The starting design was an antibody Fv modelled against a TonB family protein from Burkholderiaceae. Its heavy chain (HC) lay mainly along the target's C-terminal tail, and its light chain (LC) rested on the target's strands. All structures and effects on binding described here came from prediction, not from laboratory measurement.

Target sequence: MQVSAPKNVPTLQCNFVKPDYPSMSRRRGESGTAYIHFVVGVTGKIESVDLEKSSGYPRLDDAARDAMRSTTCRPYIENGQAIRAARTQPYNFGLTD

Starting design: VH: QVQLQESGPGLVKPSETLSLTCTVSGFIVSRHQWHWVRQAPGKGLEWLGVIRPRGSTTYNTPFTSRLTISVDTSKNQFSLKLSSVTAADTAVYYCAREEGGSLDHWGQGTLVTVSS VL: EIVLTQSPDFQSVTPKEKVTITCRASQSVIMLLHWYQQKPDQSPKLLIKHAEYLESGIPSRFSGSGSGTDFTLTINSLEAEDAATYYCQQNYDKISTFGQGTKLEIK

Predicted complex (target, then binder):
């Protein structure tokens, strides 16, 4: 069975979920931005979630992955056909003042 | 309101240490990432380094032996020290805040001239 | 070190024209590429973050696109106040870098 490589696309219509800031990370002063590469399948389901660039802290990276896994998207339509599509989503974990 | 303001001597002699302070209002200095960027007269922007909330630093390669960035939480400031300066270090020095990967707040810049 | 090469270095442009500035990275920065505007004797100002996201308060005539190594800043209908130098910046690597700058002047 052959699966086409996903196409990097300029935009995707998704309901991105805000990650939960891990309480231990907040207490320890951990901050940064995680970059999650994701693939939306032809049905709009997230097919893969990969850490493309770490925030610097594993707990934050895991929170970003979990947020992406909870995200829903519309299928990407090109020339009347749903195709597999990919993008990278930044997840910023900033300490509040 | 948010403000970053650079301060320090405008004239530094060759071989001495350039020392600048960025005074921060509207943010808690220990909670954000802070950058120094400079611009020689008539030239482009040059990234110098960053300090992170837990005190770790990264410096641009040519400066690793001469540059120190530090934070003073009691004064809500961060600072730059650049040792062994030459005329090539003459520039406008900017402090900036990183949020979400980009530099969204900048100081007004301060000119430092290295001259005998 | 990731080198960012902007093109053109300089452009003299007529108001209301569409202006395109490019930034090419020596290796992929994914989309961690940001654009800044600097007017004479002023600090840089963030225009666009992560290649395509307009910063709050920036006019909609500015837009950005690209990923990987090739990025574009577009000013759809140039205004007189857009005369400035424009810089791209990558913050993908531990050591951040800026492009050399593109100066726009009004004819």
């Amino acid at each position: 069975m052959q699966v086409s490589a996903p196409k990097n696309v300029p935009t995707l219509q998704c309901n991105f979920v805000k990650p939960d800031y891990p309480s231990m990370s907040r207490r320890r002063g951990e901050s940064g931005t995680a970059y999650i590469h994701f693939v939306v399948g032809v049905t709009g389901k997230i097919e893969s979630v990969d850490l493309e660039k770490s925030s610097g802290y594993p707990r934050l990276d895991d929170a970003a992955r979990d947020a992406m896994r909870s995200t829903t998207c519309r299928p990407y339509i090109e020339n009347g056909q749903a195709i597999r599509a990919a993008r990278t989503q930044p997840y910023n974990f900033g300490l509040t003042d | 309101q948010v403000q970053l303001q650079e301060s320090g001597p405008g004239l530094v002699k060759p071989s001495e240490t350039l020392s600048l302070t960025c005074t921060v209002s509207g943010f808690i200095v220990s909670r954000h990432q802070w950058h120094w960027v400079r611009q020689a007269p008539g030239k482009g922007l040059e990234w110098l380094g960053v300090i992170r909330p837990r005190g770790s630093t990264t410096y641009n390669t040519p400066f690793t032996s001469r540059l120190t960035i530090s934070v003073d939480t009691s004064k809500n400031q961060f600072s730059l020290k650049l040792s062994s300066v030459t005329a090539a270090d003459t520039a406008v020095y900017y402090c900036a805040r990183e949020e979400g990967g980009s530099l969204d707040h900048w100081g007004q810049g301060t000119l430092v001239t290295v001259s005998s | 070190e990731i080198v960012l090469t902007q093109s053109p270095d300089f452009q003299s442009v007529t108001p209301k024209e569409k202006v395109t500035i490019t930034c090419r990275a020596s290796q992929s920065v994914i989309m961690l590429l940001h654009w800044y505007q600097q007017k004479p004797d002023q600090s840089p100002k963030l225009l666009i973050k992560h290649a395509e996201y307009l910063e709050s308060g920036i006019p909609s005539r500015f837009s950005g696109s690209g990923s990987g190594t090739d990025f574009t800043l577009t000013i759809n209908s140039l205004e007189a106040e857009d005369a400035a130098t424009y810089y791209c910046q990558q913050n993908y690597d531990k050591i951040s870098t800026f492009g050399q700058g593109t100066k726009l002047e009004i004819k």

Residues are numbered sequentially along each chain, not by an antibody scheme. HC Ile28, Arg31 and His32 met the target's tail from Leu95 to Asp97, while LC Met31, Leu32 and His50 gathered around target Tyr35. Each candidate was made from, and compared with, the best design so far, called the template.

The first candidate carried HC R54W. The predicted outcome was a large loss of affinity. In CDR-H2, the arginine had formed a salt bridge with target Glu30 while lying near the like charge of target Arg28. The variant could not be placed reliably on the target, perhaps because a bulky, rigid indole suited this charged patch poorly.

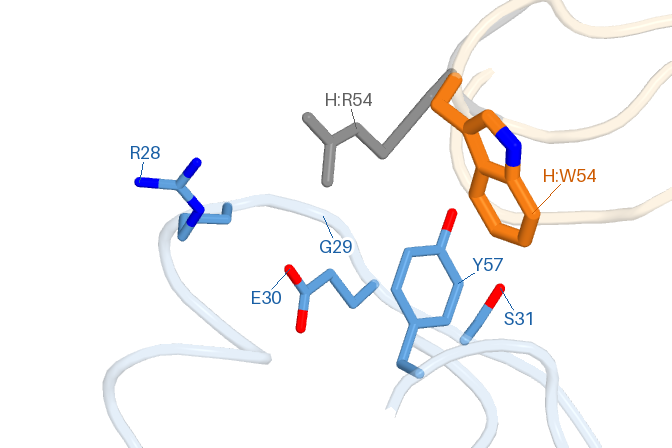
HC R54W is overlaid on the template's pose near target Arg28 and Glu30, with the old side chain gray, the new one orange and target residues blue. These views use one predicted model apiece and draw its polar contacts as dashes; a bond that most other predictions lack is treated as absent in the text.

HC G101M + LC I30N was expected to weaken binding greatly. HC Gly101 had grazed target Thr33 and Tyr35, and LC Ile30 had rested against target Glu52 and Thr88. No dependable complex emerged. Methionine may have crowded CDR-H3, or polar asparagine may have spoiled the CDR-L1 packing, but the effects could not be separated.

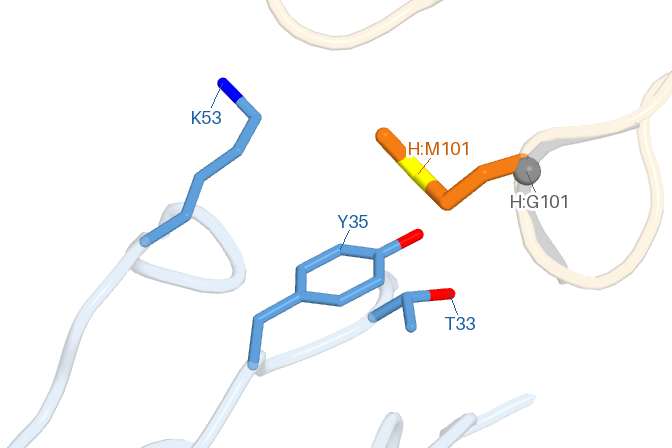
HC G101M is overlaid on the template's pose near target Thr33, Tyr35 and Lys53.

For HC H32Y, computed binding fell far below the template's. This CDR-H1 histidine had both packed against target Asp97 and hydrogen-bonded to it. Tyrosine holds its polar group farther out on a larger ring and plausibly could not reproduce that geometry, though the variant's placement was too uncertain to tell.

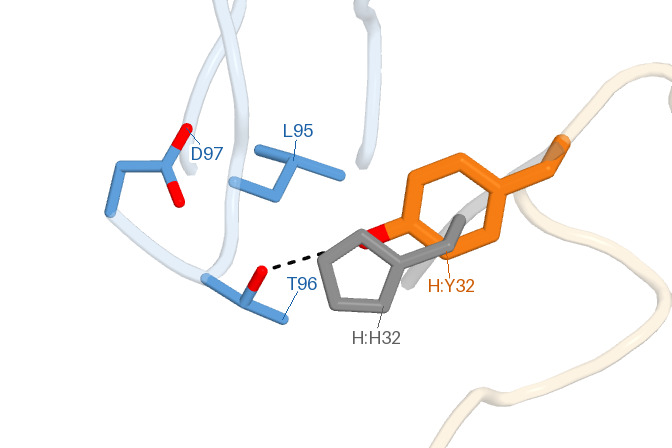
HC H32Y is shown with target Leu95, Thr96 and Asp97.

The HC R31Y + LC E52D variant lost much of its predicted affinity and had no well-defined binding mode. HC Arg31 had lain against target Leu95 and hydrogen-bonded to the Thr96 backbone, while LC Glu52 had formed a salt bridge with target Arg87. Tyrosine lacks arginine's flexibility and charge, and aspartate lacks glutamate's reach, so either edit could have contributed.

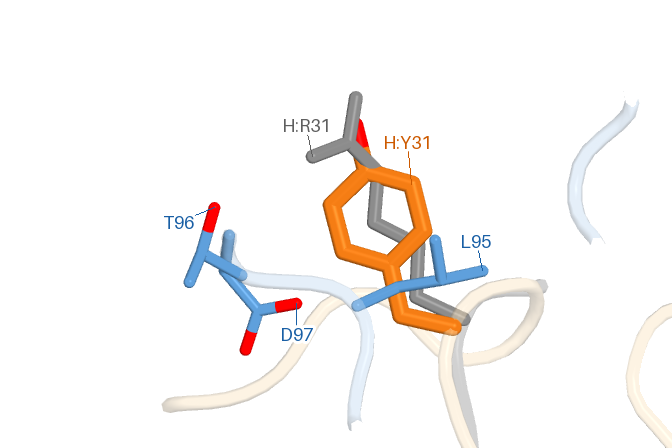
HC R31Y is overlaid on the template's pose beside target Leu95, Thr96 and Asp97.

With the template as baseline, LC Y53G sharply lowered predicted affinity and left the complex uncertain. This CDR-L2 tyrosine had only brushed target Arg87, so its contacts did not explain the loss. Glycine may have loosened the loop, which also carried the contacting residues LC His50 and Glu52.

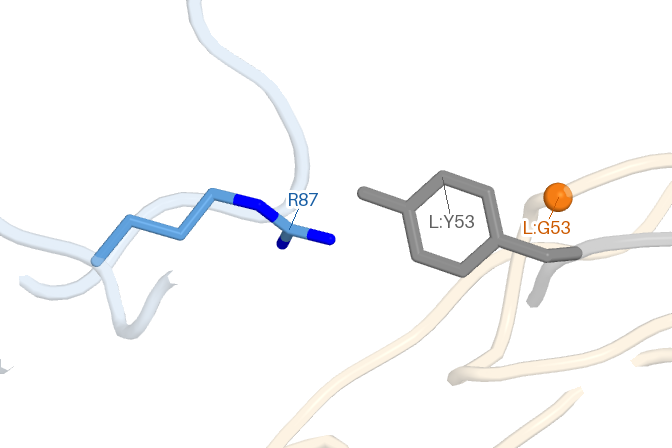
LC Y53G is shown with target Arg87.

In the model, HC I28T appeared to leave the antibody far worse at binding. The CDR-H1 isoleucine had packed against target Asp97, and the variant found no convincing position. Threonine is also beta-branched, but it is smaller and polar, and probably offered too little packing surface.

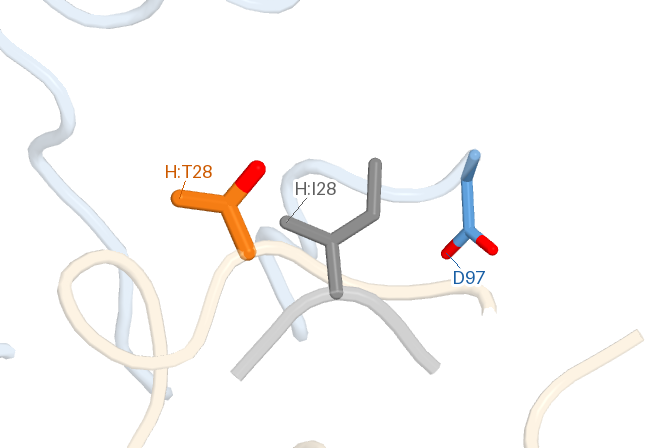
HC I28T is shown beside target Asp97.

Next came HC R31G, for which the prediction was a large loss of affinity. Glycine removed the side chain that had reached target Leu95 and the Thr96 backbone, and no reliable complex remained. Lost contacts, a more flexible CDR-H1, or both may have been responsible.

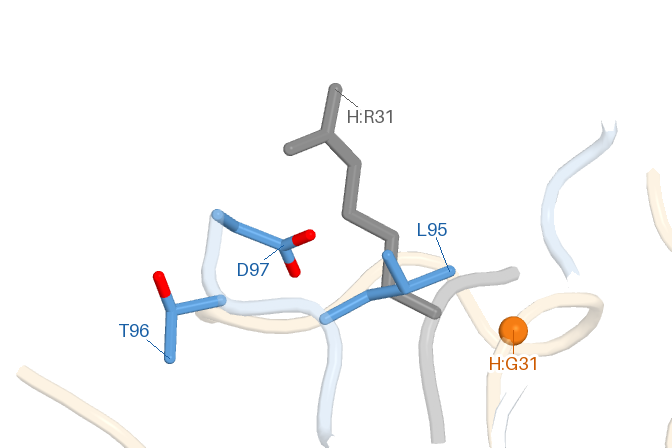
HC R31G is shown with target Leu95, Thr96 and Asp97.

HC E99R was expected to weaken binding severely. The CDR-H3 glutamate had hydrogen-bonded to target Asn92. Arginine reversed the charge and replaced a hydrogen-bond acceptor with a longer donor, a likely reason why the variant had no clear fit.

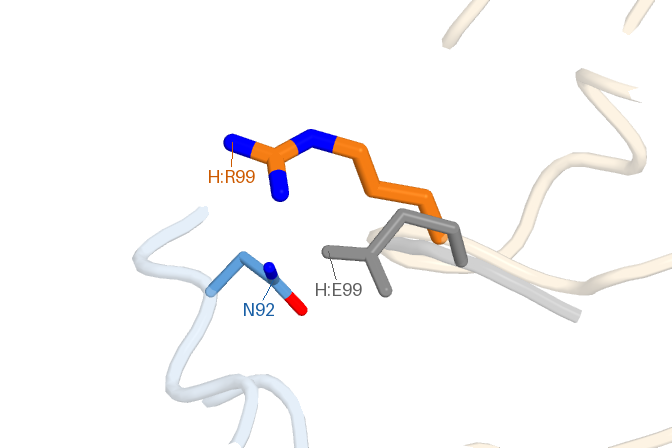
HC E99R is shown beside target Asn92.

For HC F27R + HC E99R, modelled binding was far below the template's, again without a trustworthy pose. HC Phe27 had made only glancing contact with target Asp97. Because replacing the partner of target Asn92 had been so damaging alone, the effect of HC F27R could not be judged.

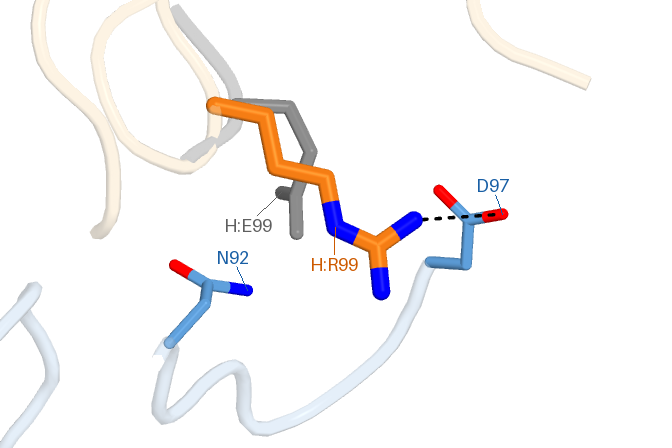
HC E99R is shown with target Asn92 and Asp97.

The LC L32A variant gained predicted affinity and became the template. In CDR-L1, leucine had contacted target Tyr35 and Lys53, whereas alanine kept only Tyr35. Elsewhere, the HC Gly100 backbone gained a hydrogen bond to target Thr33, LC His50 packed against that same threonine, and LC Ile30 exchanged target Thr88 for Tyr35. HC Arg31 lost its contacts with target Leu95 and Thr96. The smaller side chain may have let both chains settle more snugly on the strands.

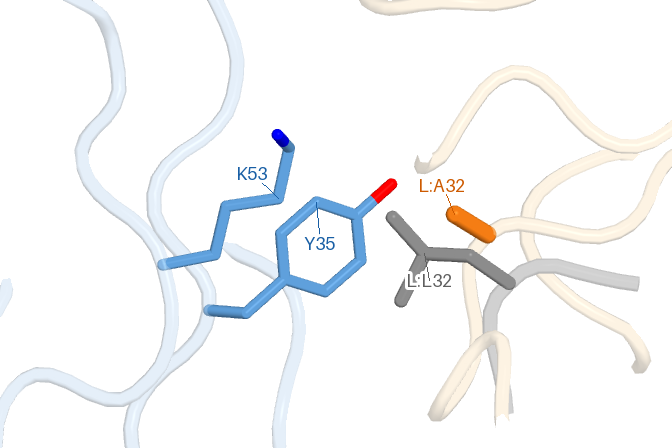
LC L32A is shown with target Tyr35 and Lys53.

Against this new baseline, HC E99R greatly lowered predicted affinity. Glutamate had still been hydrogen-bonded to target Asn92, and arginine once more gave no credible complex. The light-chain change had apparently not relieved the mismatch.

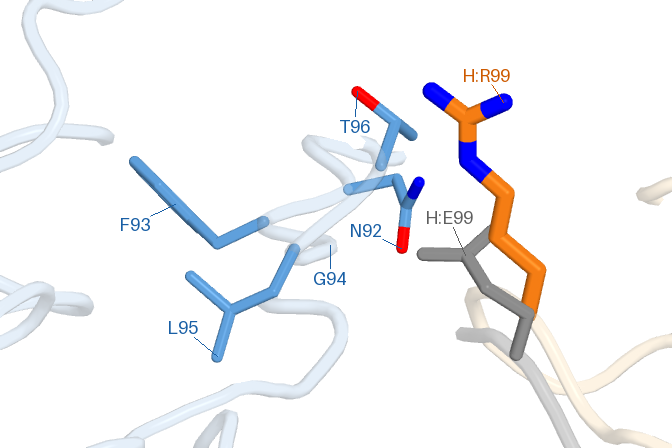
HC E99R is shown along the target stretch from Asn92 to Thr96.

In the model, HC E99D + LC N91S appeared to make the antibody a far better binder, and both edits were carried forward. Aspartate kept the negative charge and the hydrogen bond to target Asn92 on a shorter side chain. In CDR-L3, asparagine had made no persistent contact, whereas serine lightly touched target Tyr35 and Lys53. Smaller residues may have eased the fit, but the contacts hardly explained so large a gain, and neither edit was tested alone.

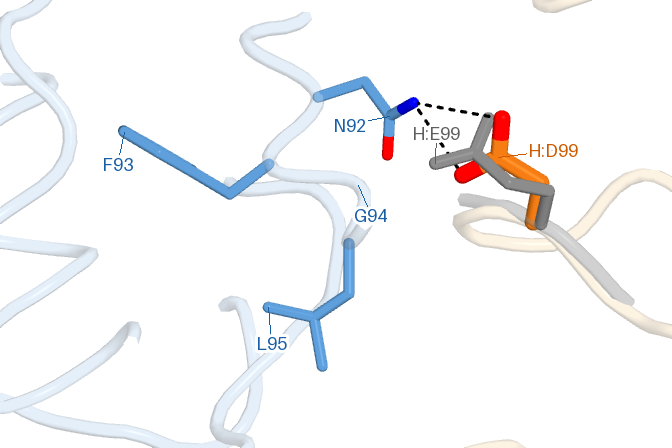
HC E99D is shown along the target stretch from Asn92 to Leu95.

HC R31Y was then tried by itself. The predicted outcome was a large loss of affinity. In this template the arginine formed a salt bridge with target Asp97. Tyrosine merely skimmed target Gly29, Leu95 and Asp97, and HC Ile28 also lost its packing on Asp97. The acidic end of the target seemed to favor a flexible, positive partner.

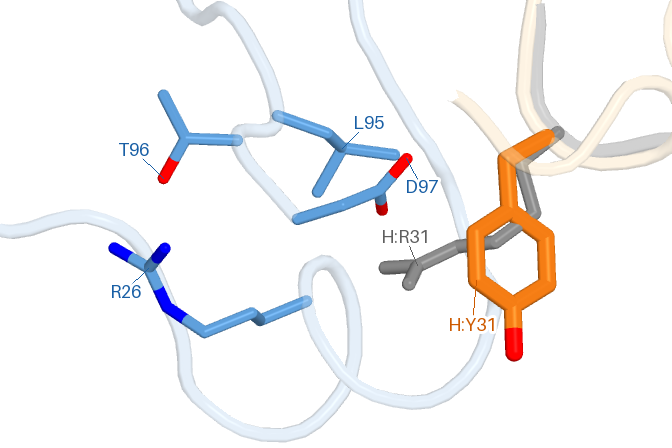
HC R31Y is shown with target Arg26, Leu95, Thr96 and Asp97.

HC R54G was expected to improve binding, and it joined the template. The arginine no longer had a consistent target contact, and glycine made none. The changes appeared in CDR-H1: HC Phe27 packed against target Thr96, HC Arg31 hydrogen-bonded to the backbone of target Arg26, and the HC Ile28 backbone switched its hydrogen bond with target Asp97 to that residue's backbone. HC His32 lost its hydrogen bond to target Asp97. The benefit was presumably indirect and, taken with the tryptophan result, suggested that bulk at HC position 54 was unhelpful.

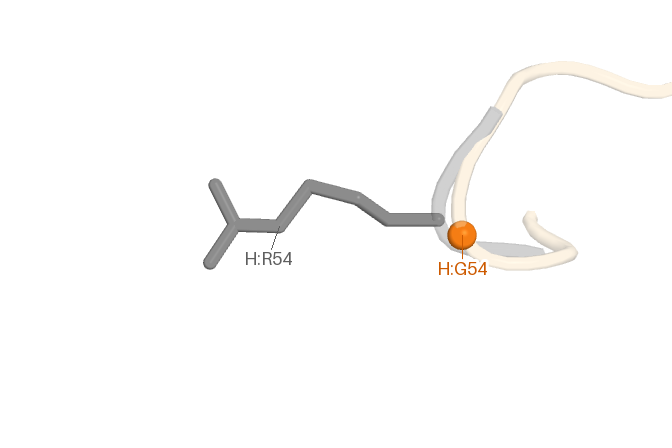
HC R54G is shown with no target residue near enough to be drawn.

For HC I28Q, the computed result was weaker binding than the template's. Isoleucine had packed against target Asp97 and shared a backbone hydrogen bond with it. Glutamine kept only a faint contact, and HC Arg31 lost its packing on target Leu95 and Asp97. As with threonine, a polar replacement seemed less able to hold the tail.

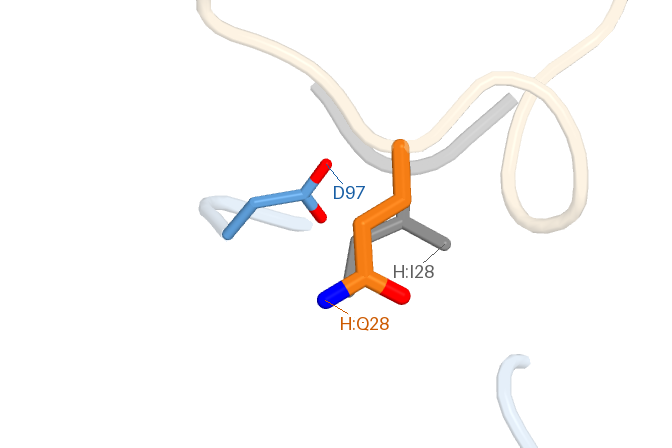
HC I28Q is shown beside target Asp97.

The HC G100S + LC Y53D variant suffered a large drop in predicted affinity. Serine kept glycine's backbone hydrogen bond to target Thr33, added one to the target Gly32 backbone and packed against target Asn92, but HC Asp99 lost its bond to that asparagine. LC Tyr53 had by now been hydrogen-bonding to target Gln89 and resting on Pro90, and aspartate did neither. These losses may have outweighed the new contacts, although neither edit could be singled out.

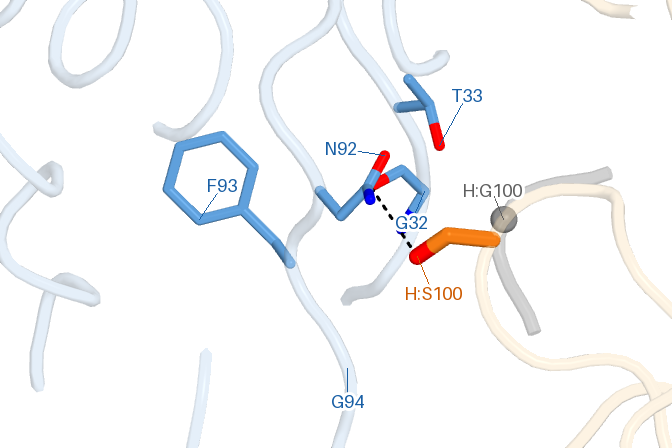
HC G100S is shown with target Gly32, Thr33 and Asn92.

The best design overall was therefore HC R54G + HC E99D + LC L32A + LC N91S. It was predicted to bind far better than the start, with a confidently modelled interface.

Final design: VH: QVQLQESGPGLVKPSETLSLTCTVSGFIVSRHQWHWVRQAPGKGLEWLGVIRPGGSTTYNTPFTSRLTISVDTSKNQFSLKLSSVTAADTAVYYCAREDGGSLDHWGQGTLVTVSS VL: EIVLTQSPDFQSVTPKEKVTITCRASQSVIMALHWYQQKPDQSPKLLIKHAEYLESGIPSRFSGSGSGTDFTLTINSLEAEDAATYYCQQSYDKISTFGQGTKLEIK

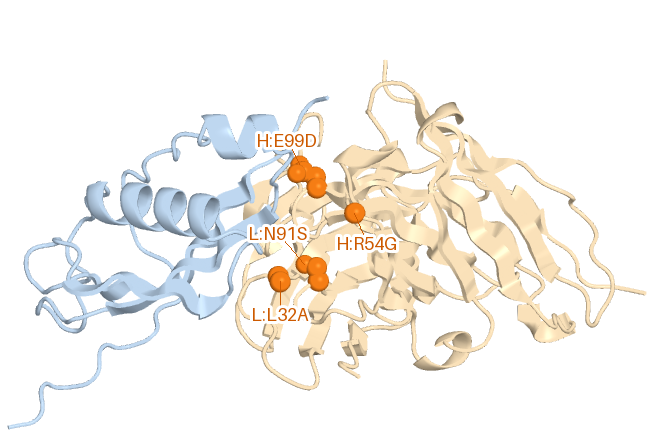
The whole final complex is shown with the target pale blue, the binder pale orange and the side chains that differ from the start as orange spheres.

The predictions favored a binder that held both the target's tail and its strands. At the tail, they preferred hydrophobic HC Ile28, positive HC Arg31 and the compact ring of HC His32 around target Leu95 and Asp97, with HC Phe27 against target Thr96. On the strands, acidic HC Asp99 bonded to target Asn92, and the HC Gly100 backbone to target Thr33. LC Ile30, Met31, Ala32 and His50 surrounded target Tyr35, LC Glu52 paired with target Arg87, and aromatic LC Tyr53 and Tyr92 lay against target Pro90 and Lys53, respectively.

Small side chains were favored at LC position 32 and HC position 54, as was the pair of HC Asp99 and LC Ser91. The predictions argued against polar replacements for HC Ile28, loss of HC Arg31 or LC Tyr53, larger rings at HC positions 32 and 54, and arginine at HC position 99.